# An antibody Fv against ferrous iron transport protein A

The surface covered by this antibody Fv joined a stretch near the target's N-terminus, two helical segments, and neighbouring strands and loops. It offered methionine, leucine and valine side chains alongside several lysines and arginines. The target was ferrous iron transport protein A from Candidatus Methanomassiliicoccus intestinalis.

Target sequence: MGDTMLLSMAESGENVEIKRISGKDETRRHLAGMGFIEGQRVTVISELAGGLILEIRGARIAIDRGMANRIVCE

Starting Fv: VH: QVQLQESGPGLVKPSETLSLTCAVSGYSMNPDDFWGWIRQPPGKGLEWIGSIFGLRRTKYNPSLKSRVTISVDTSKNQFSLKLSSVTAADTAVYYCAGGSLDDKTFLNWGQGTLVTVSS VL: QSVLTQPPSVSAAPGQKVTISCSGSSSNIGNNPVSWYQQLPGTAPKRLIYDDDERLSGIPDRFSGSKSGTSATLGITGLQTGDEADYYCGTLDDNKETVFGGGTKLEIK

All structures and binding effects described here were computed, not measured. Binder residues carry HC for the heavy chain or LC for the light chain, and residues without a prefix belong to the target. Numbering runs sequentially along each chain. Each round applied one or more swaps to the parent, the best design up to that point.

## 1. HC Leu101Ile

In the model, HC Leu101Ile appeared to leave the Fv no better or worse at binding. Either side chain at this CDR-H3 position rested against Thr4, Met5, Leu6 and Val72, suggesting that the patch accepted both branching patterns. Nearby polar contacts were traded, and the parent was retained.

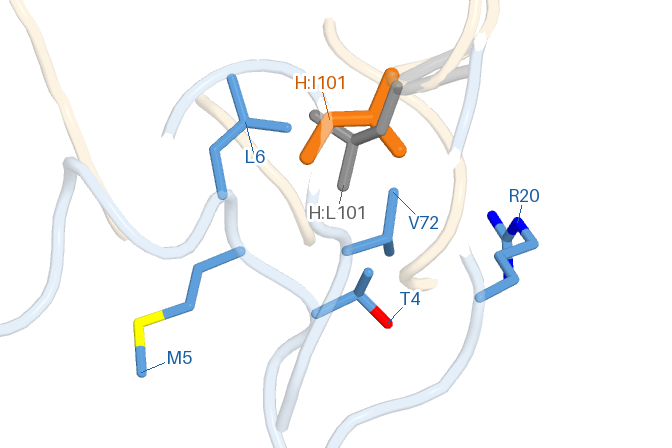
HC Leu101Ile beside Thr4, Met5, Leu6 and Val72, with the old side chain gray, the new one orange and target residues blue. Dashes in these pictures mark polar contacts in a single prediction; the text goes by what most predictions agree on, which may be fewer bonds.

## 2. HC Pro31Asn

HC Pro31Asn was expected to leave binding about as it was. The CDR-H1 proline lay against Gly2 and Thr4, whereas asparagine only grazed Asp3 and Thr4. The proline's packing therefore seemed to contribute little, and the swap was not kept.

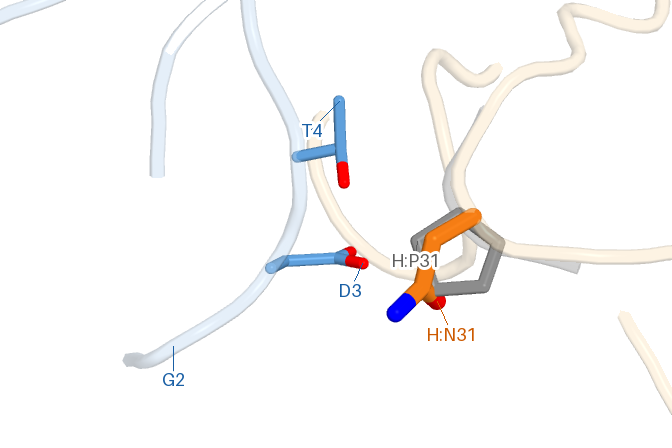
HC Pro31Asn with Gly2, Asp3 and Thr4.

## 3. HC Asp32Gly, LC Pro33Tyr and LC Asp53Ser

Applied to the parent, HC Asp32Gly, LC Pro33Tyr and LC Asp53Ser strongly disfavored predicted binding. HC Asp32 had formed salt bridges with Lys19 and Arg20, LC Asp53 had paired with Lys24, and LC Pro33 had brushed Arg70. The variant could not be placed reliably on the target. Removing carboxylates from a basic surface was a plausible cause, although the bulky tyrosine could also have contributed.

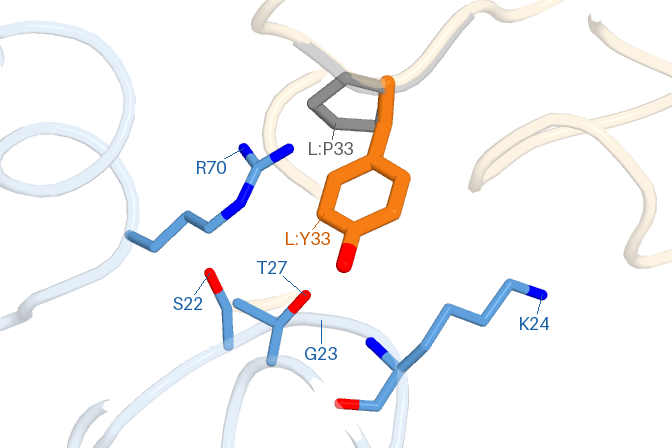
LC Pro33Tyr, laid onto the parent's pose, near Ser22, Lys24 and Arg70.

## 4. LC Leu92Met

For modelled binding, LC Leu92Met was inconsequential. Both leucine and the more flexible methionine only skimmed Leu6 from CDR-L3. HC Asp102 lost its backbone hydrogen bond to Ser22 at no evident cost, and the parent stood.

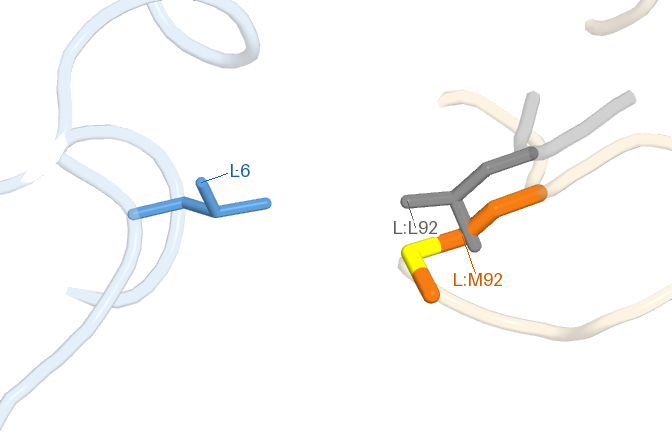
LC Leu92Met next to Leu6.

## 5. HC Phe53Val, HC Leu101Arg and LC Pro33Phe

Under HC Phe53Val, HC Leu101Arg and LC Pro33Phe, predicted affinity fell sharply. No dependable pose emerged. The swaps shortened a side chain that had covered Met9, put a charge where leucine had met Met5, Leu6 and Val72, and added bulk near Arg70. Burying arginine among nonpolar groups is generally costly, but its share of the loss was not isolated.

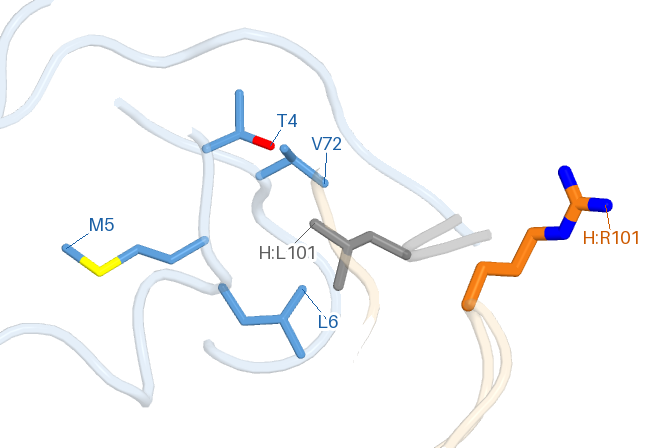
HC Leu101Arg with Thr4, Met5, Leu6 and Val72.

## 6. HC Asp32Val, HC Arg56Glu and LC Asp94Leu

In the model, HC Asp32Val, HC Arg56Glu and LC Asp94Leu appeared to leave the Fv far worse at binding. Its placement became uncertain, so only the old contacts offered clues. Valine could not replace the salt bridges to Lys19 and Arg20, glutamate put an acid where arginine had touched Asp3, and leucine removed an acid beside Arg65. Each may have spoiled the match of charges.

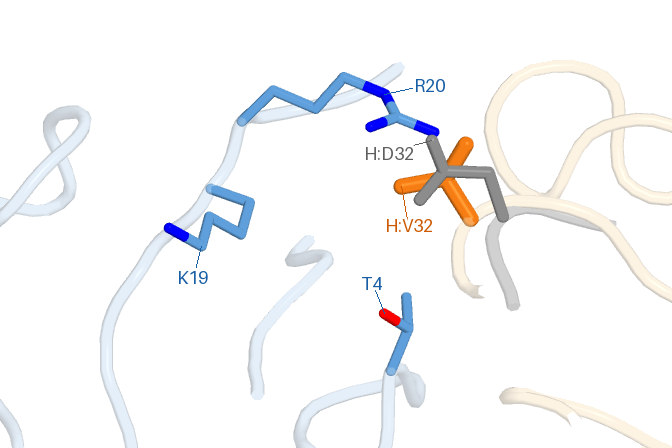
HC Asp32Val with Thr4, Lys19 and Arg20.

## 7. HC Arg57Ser, HC Asp102Asn and LC Asp93Gln

HC Arg57Ser, HC Asp102Asn and LC Asp93Gln were expected to weaken binding greatly. In the parent, HC Arg57 bridged to Asp3 and Glu14 while lying against Met5 and Met9. HC Asp102 paired with Arg20, and LC Asp93 made a backbone hydrogen bond to Asn69. The variant had no trustworthy pose, perhaps because neutral side chains could not sustain the salt bridges.

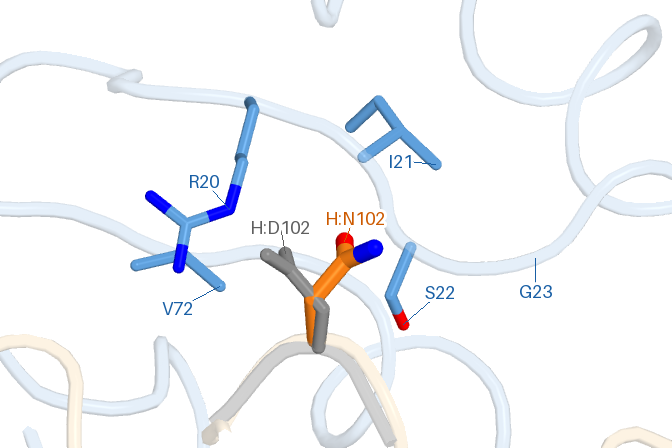
HC Asp102Asn near Arg20, Ser22 and Val72.

## 8. HC Phe53Ser

Applied alone to the parent, HC Phe53Ser disfavored computed binding. The CDR-H2 ring had rested on Met9, and with serine the complex could no longer be modelled with confidence. Aromatic rings pack well against methionine, and a small hydroxyl side chain was probably a poor substitute.

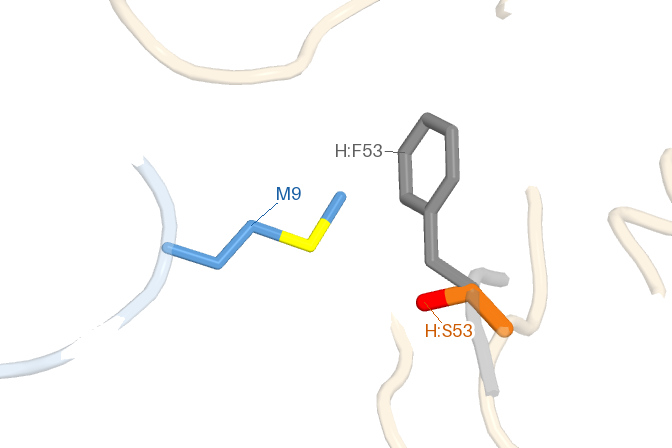
HC Phe53Ser beside Met9.

## 9. HC Lys104Glu

For predicted binding, HC Lys104Glu made little difference. The CDR-H3 lysine had hydrogen-bonded to Ser22 and leaned on Asn69, but sat near the like charge of Arg70. Glutamate exchanged those contacts for a salt bridge with Arg70, while contacts at HC Leu101 and LC Lys96 shifted. Gains and losses may have cancelled, and the starting design remained the parent.

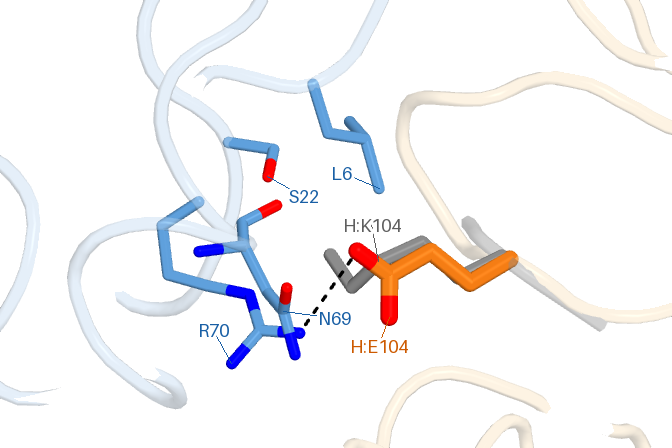
HC Lys104Glu with Ser22, Asn69 and Arg70.

## 10. LC Lys96Leu

Under LC Lys96Leu, predicted affinity rose sharply. The CDR-L3 lysine had lain against Ser8 and Met9 and hydrogen-bonded to the Ser8 backbone, with its charge close to Arg65. Leucine packed against Met9 and Asn69. Elsewhere, LC Asp94 gained a backbone hydrogen bond to Asn69, and HC Asp102 lost its own to Ser22.

A nonpolar side chain probably covered Met9 without the cost of stripping water from a charge or holding it near an arginine. This variant became the parent.

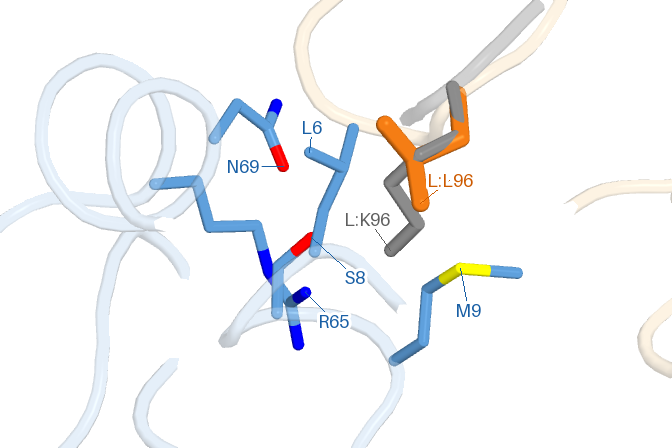
LC Lys96Leu among Ser8, Met9, Arg65 and Asn69.

## 11. HC Pro31Ser

In the model, HC Pro31Ser appeared to leave the new parent's binding essentially unchanged. Proline now made only glancing contact with Thr4, whereas serine packed against it and formed a hydrogen bond. That bond may simply have replaced one to water, and the swap was not carried forward.

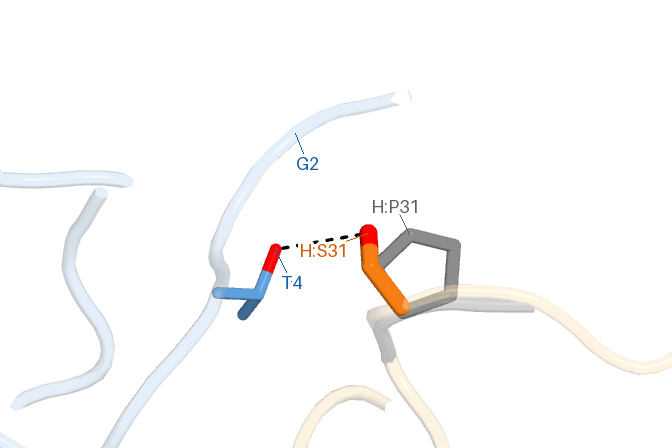
HC Pro31Ser with Gly2 and Thr4.

## 12. HC Gly54Ala, LC Pro33Ala and LC Asp51Leu

HC Gly54Ala, LC Pro33Ala and LC Asp51Leu were together expected to weaken binding. LC Asp51 in CDR-L2 had held Lys24 through a salt bridge, packing and a backbone hydrogen bond, but leucine scarcely reached it. The alanines replaced residues with only marginal contacts. Releasing Lys24 was a likely contributor, though HC Arg57 also let go of Asp3 and Met5, and HC Lys104 of Asn69.

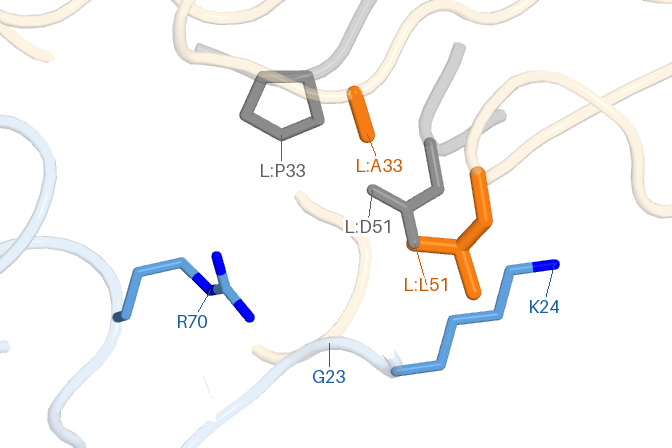
LC Asp51Leu and LC Pro33Ala with Gly23, Lys24 and Arg70.

## 13. HC Arg56Gly

Applied to the parent, HC Arg56Gly was neutral for modelled binding and was not adopted. The CDR-H2 arginine had rested against Asp3, while glycine made no lasting contact. That packing was apparently dispensable.

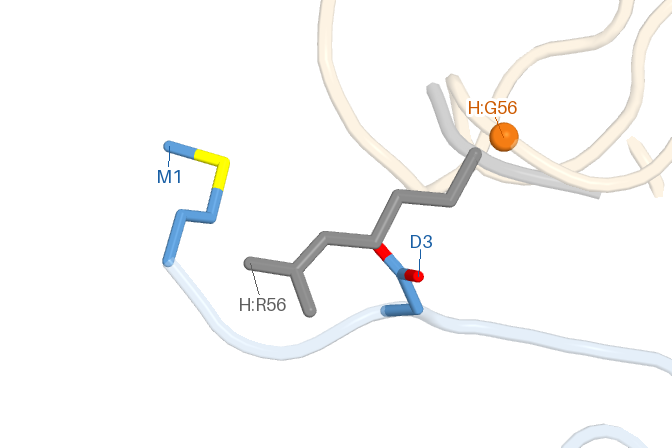
HC Arg56Gly near Met1 and Asp3.

## 14. LC Pro33Val, LC Leu92Tyr and LC Leu96Lys

For predicted binding, the combination of LC Pro33Val, LC Leu92Tyr and LC Leu96Lys was very harmful. Valine brushed Arg70 as proline had, and tyrosine gained packing against Leu6. Lysine resumed its contacts with Ser8 and Met9, while hydrogen bonds from LC Asp94 to Asn69 and from HC Arg57 to Met9 disappeared. Undoing round 10 was the simplest explanation, although the other swaps could not be cleared.

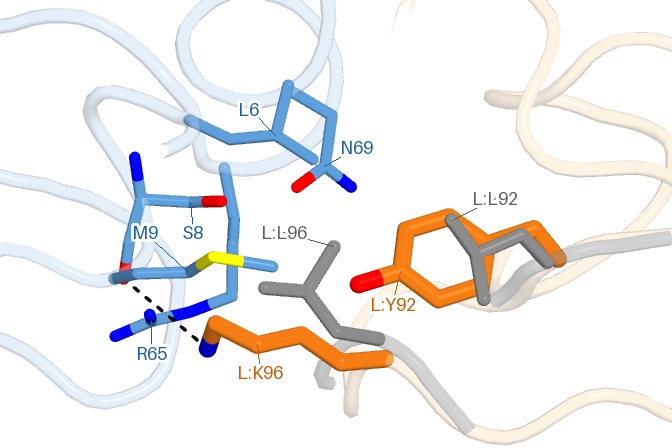
LC Leu96Lys and LC Leu92Tyr with Leu6, Ser8, Met9, Arg65 and Asn69.

## 15. HC Lys59Tyr, HC Leu101Ile and LC Leu96Phe

Under HC Lys59Tyr, HC Leu101Ile and LC Leu96Phe, computed affinity went up. Tyrosine lightly touched Met9 from a CDR-H2 position that had lacked stable contact. Isoleucine reached Leu6, which HC Leu101 no longer packed against in this parent, and phenylalanine spread across Leu6, Ser8 and Met9.

LC Asn31 and LC Asn32 gained hydrogen bonds to Asn69 as LC Asp94 lost its own. HC Asp32 bonded to Thr4, and HC Arg57 withdrew from Met9. Fuller coverage of the nonpolar patch may have explained the gain, but no single swap could be credited, and HC Leu101Ile alone had been neutral in round 1. All three were carried forward.

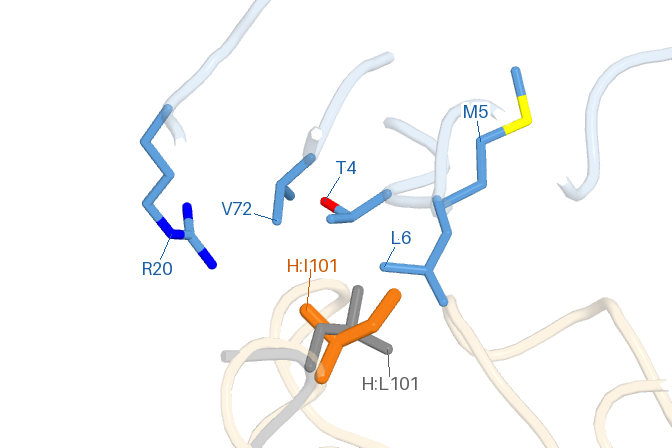
HC Leu101Ile with Thr4, Met5, Leu6, Arg20 and Val72.

## 16. LC Glu97Ala

In the model, LC Glu97Ala appeared to leave the Fv better at binding. Neither residue at this CDR-L3 position touched the target consistently, so the contacts did not explain the gain. The swap was kept.

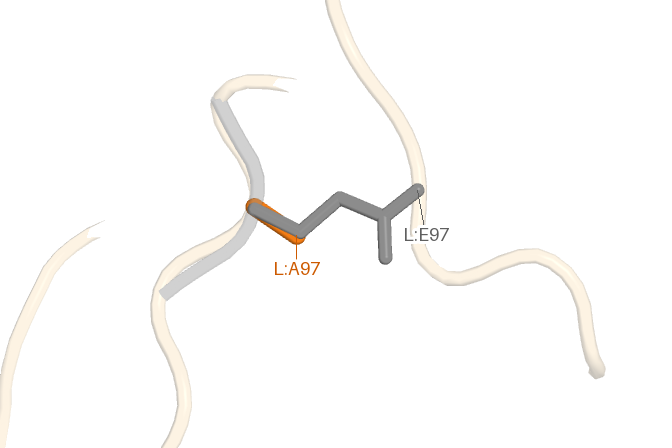
LC Glu97Ala, with no target residue close enough to be drawn.

## What the predictions favored

The best design carried HC Lys59Tyr, HC Leu101Ile, LC Lys96Phe (by way of leucine) and LC Glu97Ala. It was predicted to bind far better than the starting Fv, with a confidently modelled interface.

Final Fv: VH: QVQLQESGPGLVKPSETLSLTCAVSGYSMNPDDFWGWIRQPPGKGLEWIGSIFGLRRTYYNPSLKSRVTISVDTSKNQFSLKLSSVTAADTAVYYCAGGSIDDKTFLNWGQGTLVTVSS VL: QSVLTQPPSVSAAPGQKVTISCSGSSSNIGNNPVSWYQQLPGTAPKRLIYDDDERLSGIPDRFSGSKSGTSATLGITGLQTGDEADYYCGTLDDNFATVFGGGTKLEIK

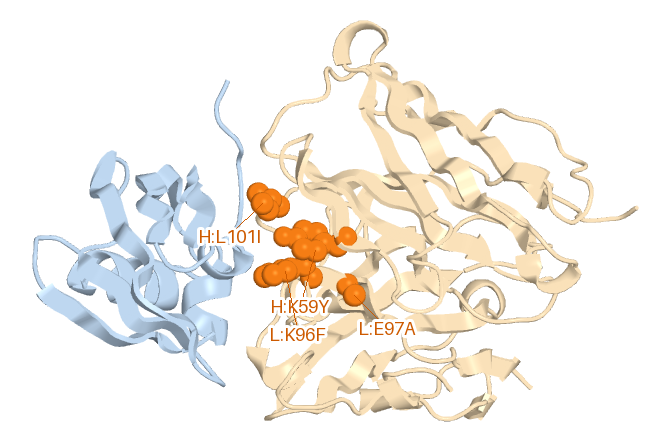
The final complex, with the target pale blue, the binder pale orange and side chains that differ from the start as orange spheres.

The predictions favored nonpolar cover over Met5, Leu6, Met9 and Val72: phenylalanine at HC 53, leucine or isoleucine at HC 101, and leucine or phenylalanine at LC 96. Single swaps gave the clearest warnings, against serine at HC 53 and lysine at LC 96. Arginine at HC 101 was also suspect.

Around that patch, the favored designs matched the target's charges. HC Asp32 faced Lys19 and Arg20, HC Asp102 faced Arg20, and LC Asp51, LC Asp53 and LC Glu54 surrounded Lys24. LC Asp94 met Arg65, while HC Arg57 paired with Asp3 and Glu14. Every round that removed any of these charges lowered predicted binding, which argued for keeping them, though none was tested alone. HC 31, HC 56, HC 104 and LC 92 tolerated the single swaps tried, and a new hydrogen bond or salt bridge among them did not by itself improve the prediction.